User: What chemical problem does this site on a Streptomycetaceae type II toxin of the PemK/MazF family pose for a nanobody?

The target is: MEGGAAPPGPGLRPQPGEIWWADVPYEDGPGSKDRPCLVLAVHRGAARVAKITSRYHDERPGVIPLPPGTVGDTHGRPSFLETDELREVRVRDFRRRVGAVDPLLWDQLRHL

The starting nanobody is: EVQLQASGGGFVQPGGSLRLSCAASGYKGIIIIMGWFRQAPGKEREFVSAIIAIGVSETYYADSVKGRFTISRDNSKNTVYLQMNSLRAEDTATYYCAPSRHYKGPGDESKYDYWGQGTQVTVSS

Reply: It mixes oily and polar surfaces. Target I64 and P65 on a strand and L105 on a helix offer nonpolar contact, while helical Q108 and the loop carrying Y56, D58 and P61 bring polar groups that need partners if buried. All structures and binding changes here are computed predictions, not observations. Numbering runs sequentially along each chain, without an antibody scheme, and mutations are always in the binder.

User: If A53P and R101Y were the only differences from the start, would binding remain the same?

Reply: No, it is predicted to decrease. The backbones of binder A53 and G55 in CDR2 hydrogen-bond to target Q108, and both bonds disappear, possibly because proline restricts the loop and has no amide hydrogen. In CDR3, Y101 keeps arginine's contacts with target P61 and G62. The starting design stays.

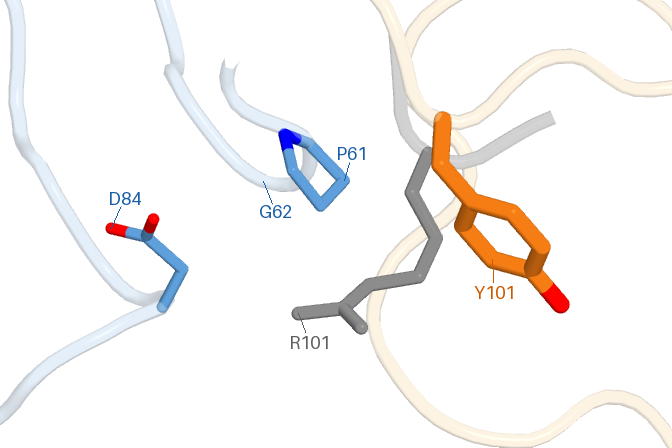
R101Y near target P61, G62 and D84, with the old side chain gray, the new one orange and target residues blue. These views use one predicted model apiece and draw its polar contacts as dashes; the text follows the consensus of the predictions, so the two can differ.

User: How would you classify the effect of H102L with Y103V?

Reply: Essentially unchanged, by prediction, so neither is kept. Binder L102 gives up histidine's hydrogen bond to the target D58 backbone but rests against target E59 and P61. Binder V103 still meets target Y56 and P65. Binder G55 loses its bond while CDR2 gains contacts with target P65, so the changes may cancel.

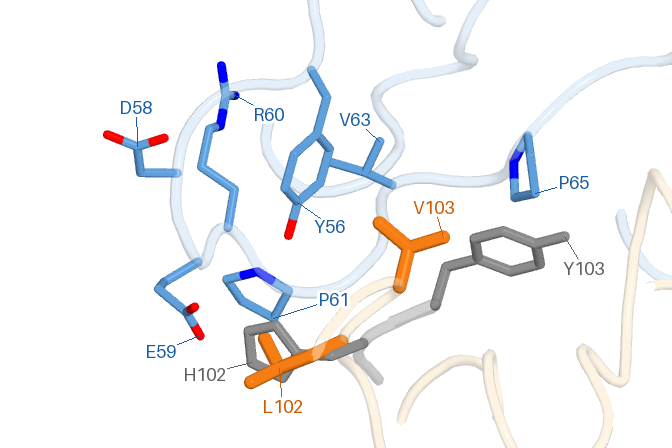
H102L and Y103V near target Y56, D58, P61 and P65.

User: Would A53G with G55D be a gain or a loss?

Reply: A large predicted loss, with no reliable binding pose. Both binder positions previously bonded to target Q108 through their backbones. Glycine at 53 may loosen the loop, and aspartate at 55 may fit poorly beside the target helix, but these are guesses.

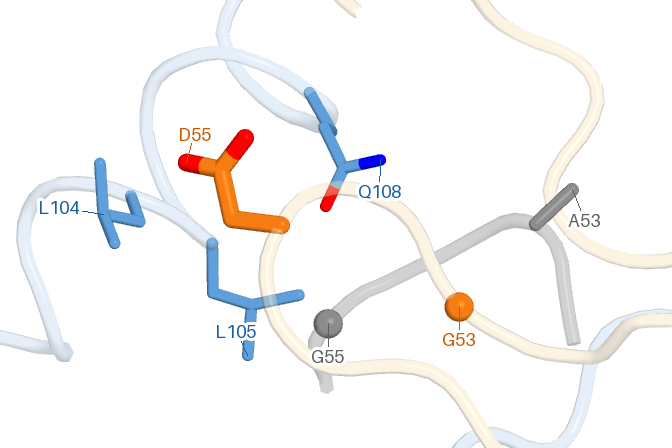
A53G and G55D laid onto the earlier design's pose, near target L105 and Q108.

User: Is binding lower or higher after I32L and I54V?

Reply: Lower, the model predicts, and the mutant's placement is uncertain. Binder I32 in CDR1 lay against target G62 and I64, and binder I54 against target I64, L105 and Q108. Both replacements remain hydrophobic, which suggests that exact shape matters at one or both positions.

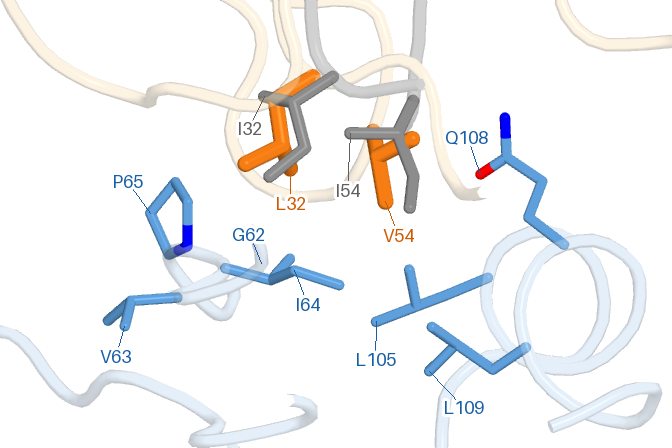
I32L and I54V near target G62, I64, L105 and Q108.

User: Is G29K with K104R an upgrade?

Reply: Yes, a predicted upgrade, and both carry forward into the best design so far. Binder G29 had no lasting contact, whereas K29 forms a salt bridge with target D84, as binder R101 now does too. Binder R104 leans on target Y56 as lysine did. Pairing the acidic residue is a plausible explanation, though neither mutation appears alone.

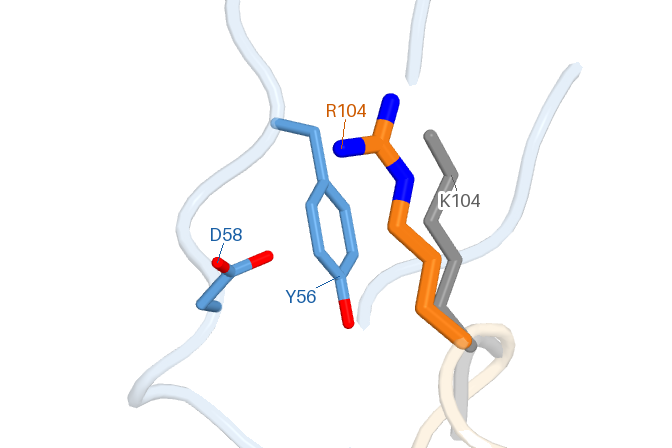
K104R near target Y56 and D58.

User: If that design also had I30G and R104H, would binding hold steady?

Reply: No, it is expected to fall sharply, and no dependable pose emerges. Binder I30 covered target T83 and L112, which glycine has no side chain to do. Histidine at binder 104 is shorter than the arginine that met target Y56, and mostly uncharged. Either could be responsible.

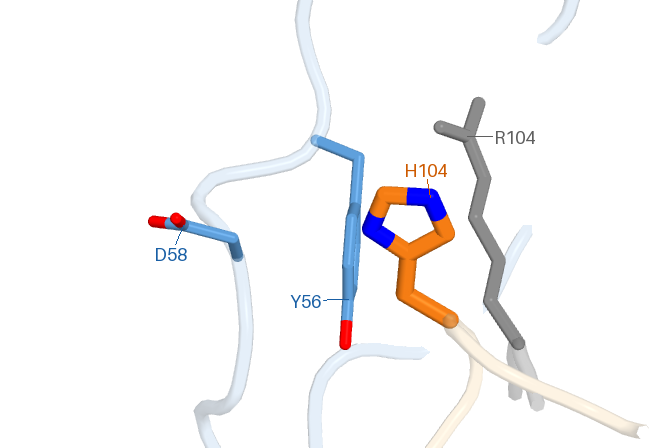
R104H near target Y56 and D58.

User: Which way would you classify K29Y with A53H?

Reply: As decreased predicted binding. Neutral binder Y29 cannot replace lysine's salt bridge with target D84, and binder R101 loses its bridge too. Binder H53 only grazes target Q108, and the backbone bonds from binder 53 and 55 vanish, perhaps because the ring displaces CDR2.

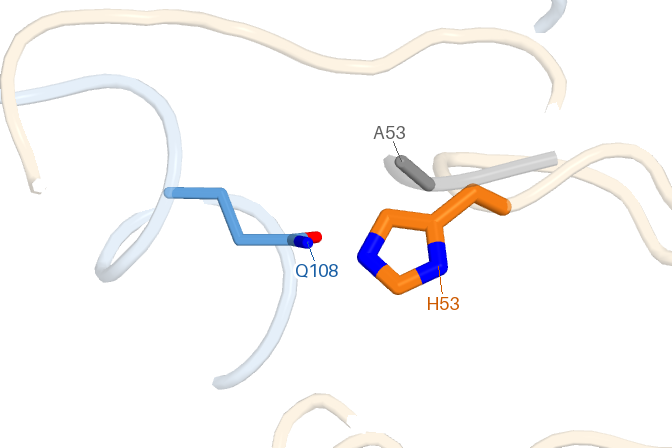
A53H near target Q108.

User: Do I54P and R104W amount to a gain or a loss?

Reply: A heavy loss in the model, which cannot place this mutant with confidence. Binder I54 reached target I64, L105, Q108 and L109, and proline might both shrink that contact and distort the loop. Tryptophan at binder 104 trades a flexible cation beside target Y56 for a rigid, bulky ring.

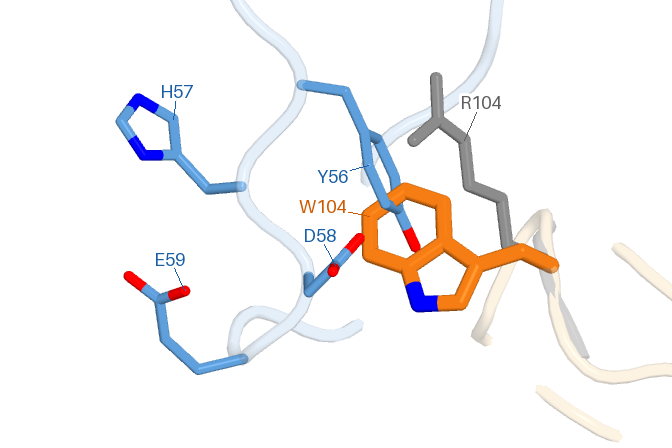
I54P and R104W, with position 104 shown near target Y56 and D58 in an overlay on the earlier design's pose.

User: Does binding end up lower or higher with I32W and Y103L?

Reply: Much lower, by prediction, with the pose unresolved. Binder I32 sat against target G62 and I64, where tryptophan may be too big. Binder Y103 touched target Y56, P65 and F80. Valine was tolerated there in another pair, so losing the ring need not be the cause.

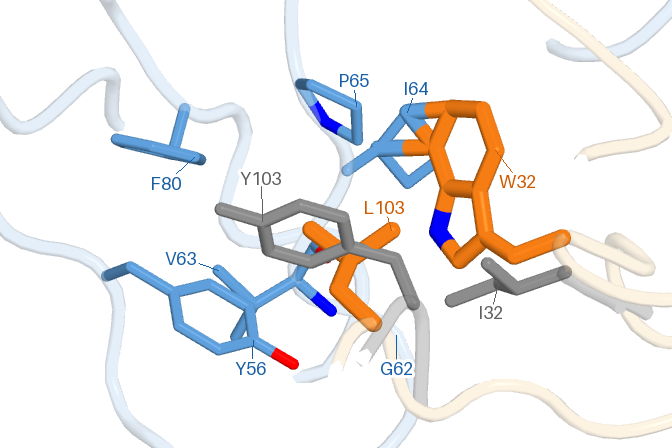
I32W and Y103L near target Y56, G62, I64, P65 and F80.

User: Would V56T with D113A count as an upgrade?

Reply: Yes, it is a computed upgrade, and both join the best design so far. Neither binder position, 56 in CDR2 or 113 in CDR3, touches the target consistently before or after, so contacts do not explain it. An effect on loop shape or overall charge is possible.

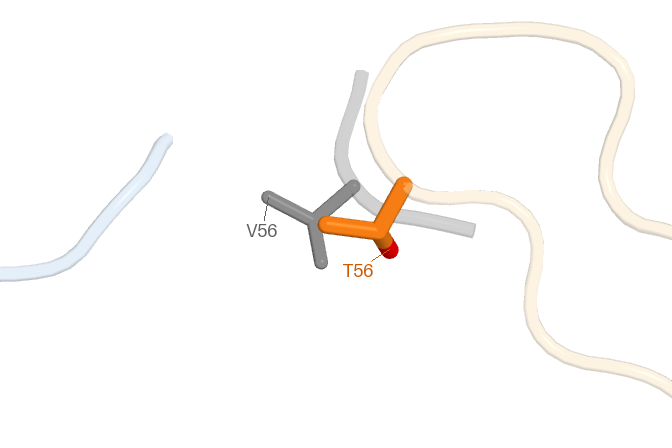
V56T, with no target residue close enough to be drawn.

User: With Y103F and R104E as the only further changes, would binding stay the same?

Reply: No, a steep drop is predicted, without a trustworthy pose. Binder Y103 and R104 both rested on target Y56 and bonded to it through their backbones. Phenylalanine removes a hydroxyl, while glutamate reverses the charge near target D58. Repulsion is plausible but unproven.

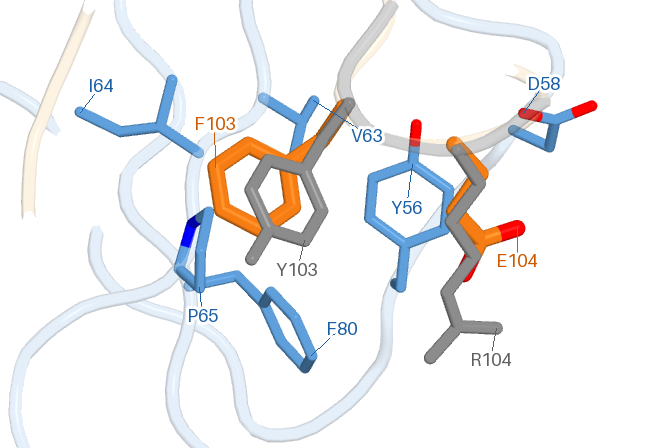
Y103F and R104E laid onto the earlier design's pose, near target Y56, D58 and P65.

User: Would you class binding after I33A and A53T as increased, decreased or unchanged?

Reply: Increased, according to the prediction, and both enter the best design so far. Binder T53 keeps the backbone bond to target Q108, and binder 33 makes no regular contact either way. The bridge from binder K29 to target D84, which had lapsed, returns. The loops may settle differently, but neither mutation can be credited alone.

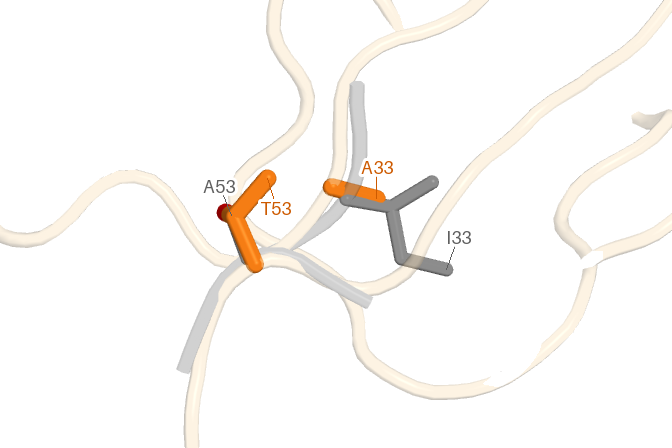
I33A and A53T, with no target residue near enough to be drawn.

User: Is R101S with K111R a gain or a loss?

Reply: A modelled loss. Binder S101 retains the contact with target P61 and the backbone bond with target G62, but cannot form a salt bridge with target D84, and binder K29 loses its bridge too. Binder R111 preserves lysine's bridge to target D58 and adds a bond to its backbone, apparently without compensating.

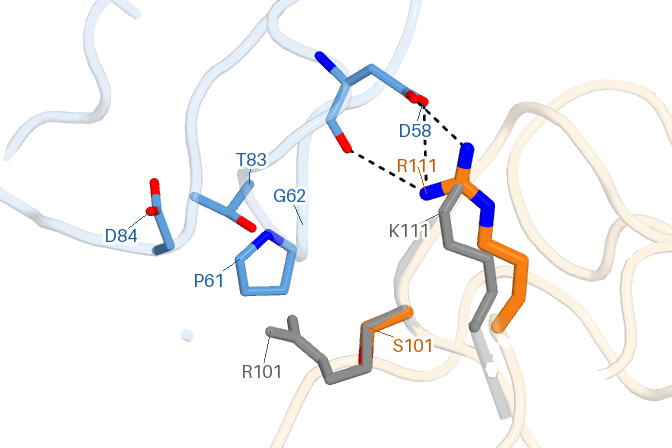
R101S and K111R near target D58, P61, G62 and D84.

User: Do R101N and H102N leave binding lower or higher?

Reply: Far lower, as computed. Binder N101 still meets target P61 and G62 but forfeits the bridge to target D84. Binder N102 only skims target P61, where histidine sat firmly, and binder K111 loses target D58. Weaker packing and lost charge pairs probably add up.

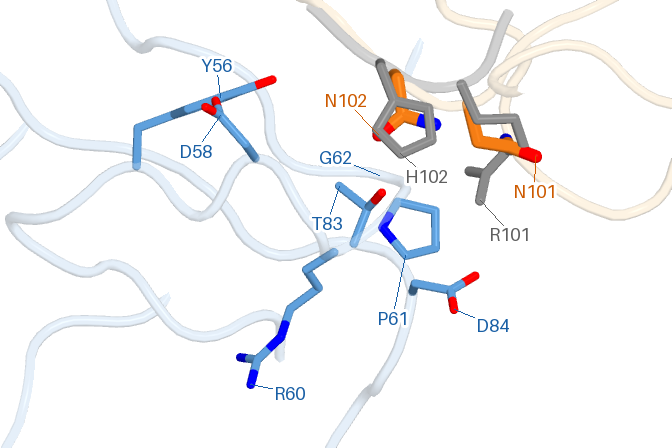
R101N and H102N near target D58, R60, P61, G62 and D84.

User: Is the G55N and Y103M mutant an upgrade?

Reply: No, a predicted downgrade. Binder N55 keeps the backbone bond to target Q108. Binder M103 holds target P65 but lets go of target Y56, and binder R104 loses its backbone bond there. The bridges from binder K29 and K111 also disappear, suggesting a wider shift.

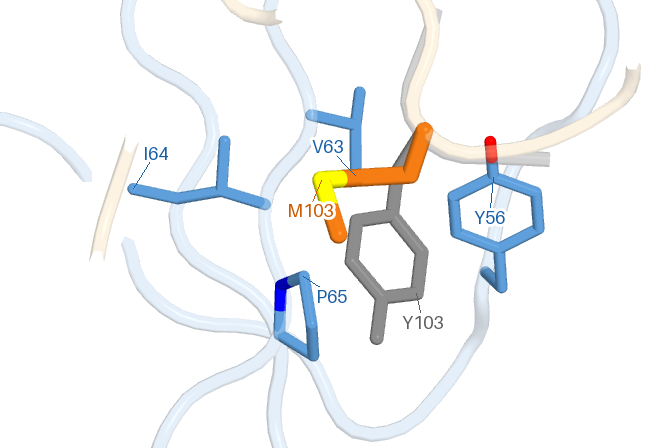
Y103M near target Y56, I64 and P65.

User: If only I54F and G55Y were added to the best design so far, would binding be the same?

Reply: No, it is expected to decrease. Binder F54 keeps isoleucine's partners and adds target L109. Binder Y55 retains its bond to target Q108 and adds target P67 and L105. The contacts do not explain the decline, and touching more surface need not mean fitting better.

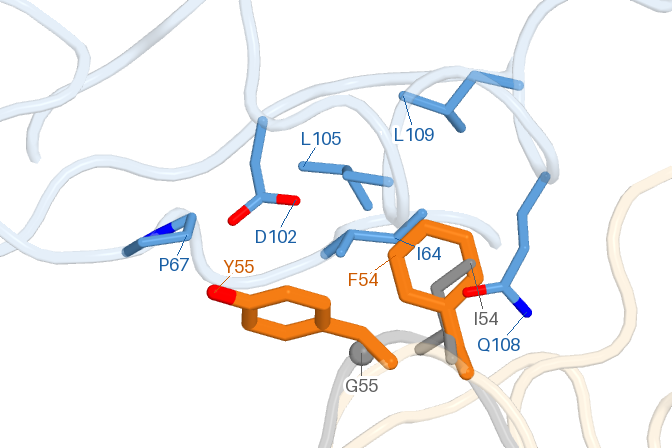
I54F and G55Y near target I64, P67, L105, Q108 and L109.

User: How does I54T with G55R classify?

Reply: As a decrease in the model. Binder T54 still meets target I64 and L105 but loses Q108, and brings a hydroxyl to an oily patch. Binder R55 loses the backbone bond to target Q108 and only brushes target P65 and L66. CDR2 seems less well seated, and binder K29 loses its bridge.

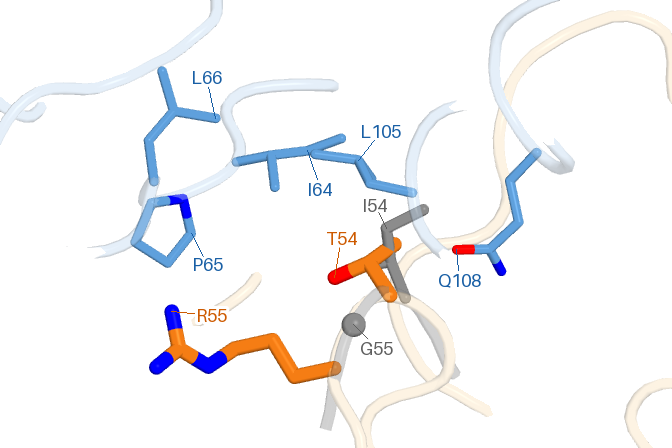
I54T and G55R near target I64, P65, L105 and Q108.

User: Would R101K with H102F bring a gain or a loss?

Reply: A loss, by prediction. Binder K101 keeps arginine's contacts, including the bridge to target D84, and binder F102 lies against target R60 as well as P61. Binder K111 loses its bridge to target D58, which may contribute, but the mutated residues' own contacts offer no explanation.

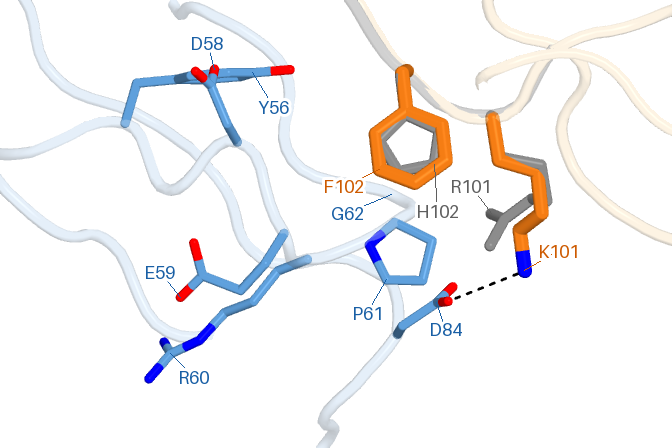
R101K and H102F near target D58, R60, P61, G62 and D84.

User: Which design comes out best overall?

Reply: The one carrying G29K, I33A, A53T, V56T, K104R and D113A. Its predicted binding is far better than the start's, with moderate confidence in the interface.

Its sequence is: EVQLQASGGGFVQPGGSLRLSCAASGYKKIIIAMGWFRQAPGKEREFVSAIITIGTSETYYADSVKGRFTISRDNSKNTVYLQMNSLRAEDTATYYCAPSRHYRGPGDESKYAYWGQGTQVTVSS

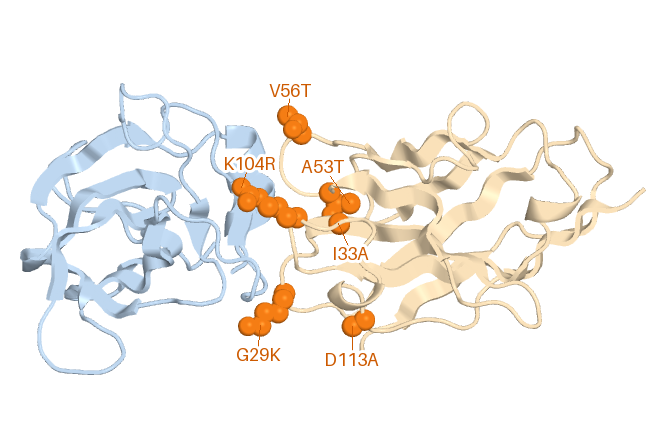
The final complex, with the target pale blue, the binder pale orange and side chains that differ from the start as orange spheres.

User: What does this target want from a binder?

Reply: The predictions favor a closely fitted hydrophobic center with positive charges around it. Binder isoleucines supply the nonpolar contact: I30 on target T83 and L112, I32 on target G62 and I64, and I54 on target I64 and L105. Compact binder T53 and G55 offer their backbones to target Q108.

Binder K29 and R101 pair with target D84, and binder K111 with target D58. Binder R101 also bonds backbone to backbone with target G62. Binder H102 covers target P61, while binder Y103 and R104 hold target Y56, although leucine at 102 with valine at 103 is tolerated.

The predictions argue against reshaping those isoleucines, putting proline, glycine or histidine at binder 53, enlarging binder 55, or removing positive charge at binder 29, 101 or 104. Because every mutant changes two residues, these preferences are inferences from pairs.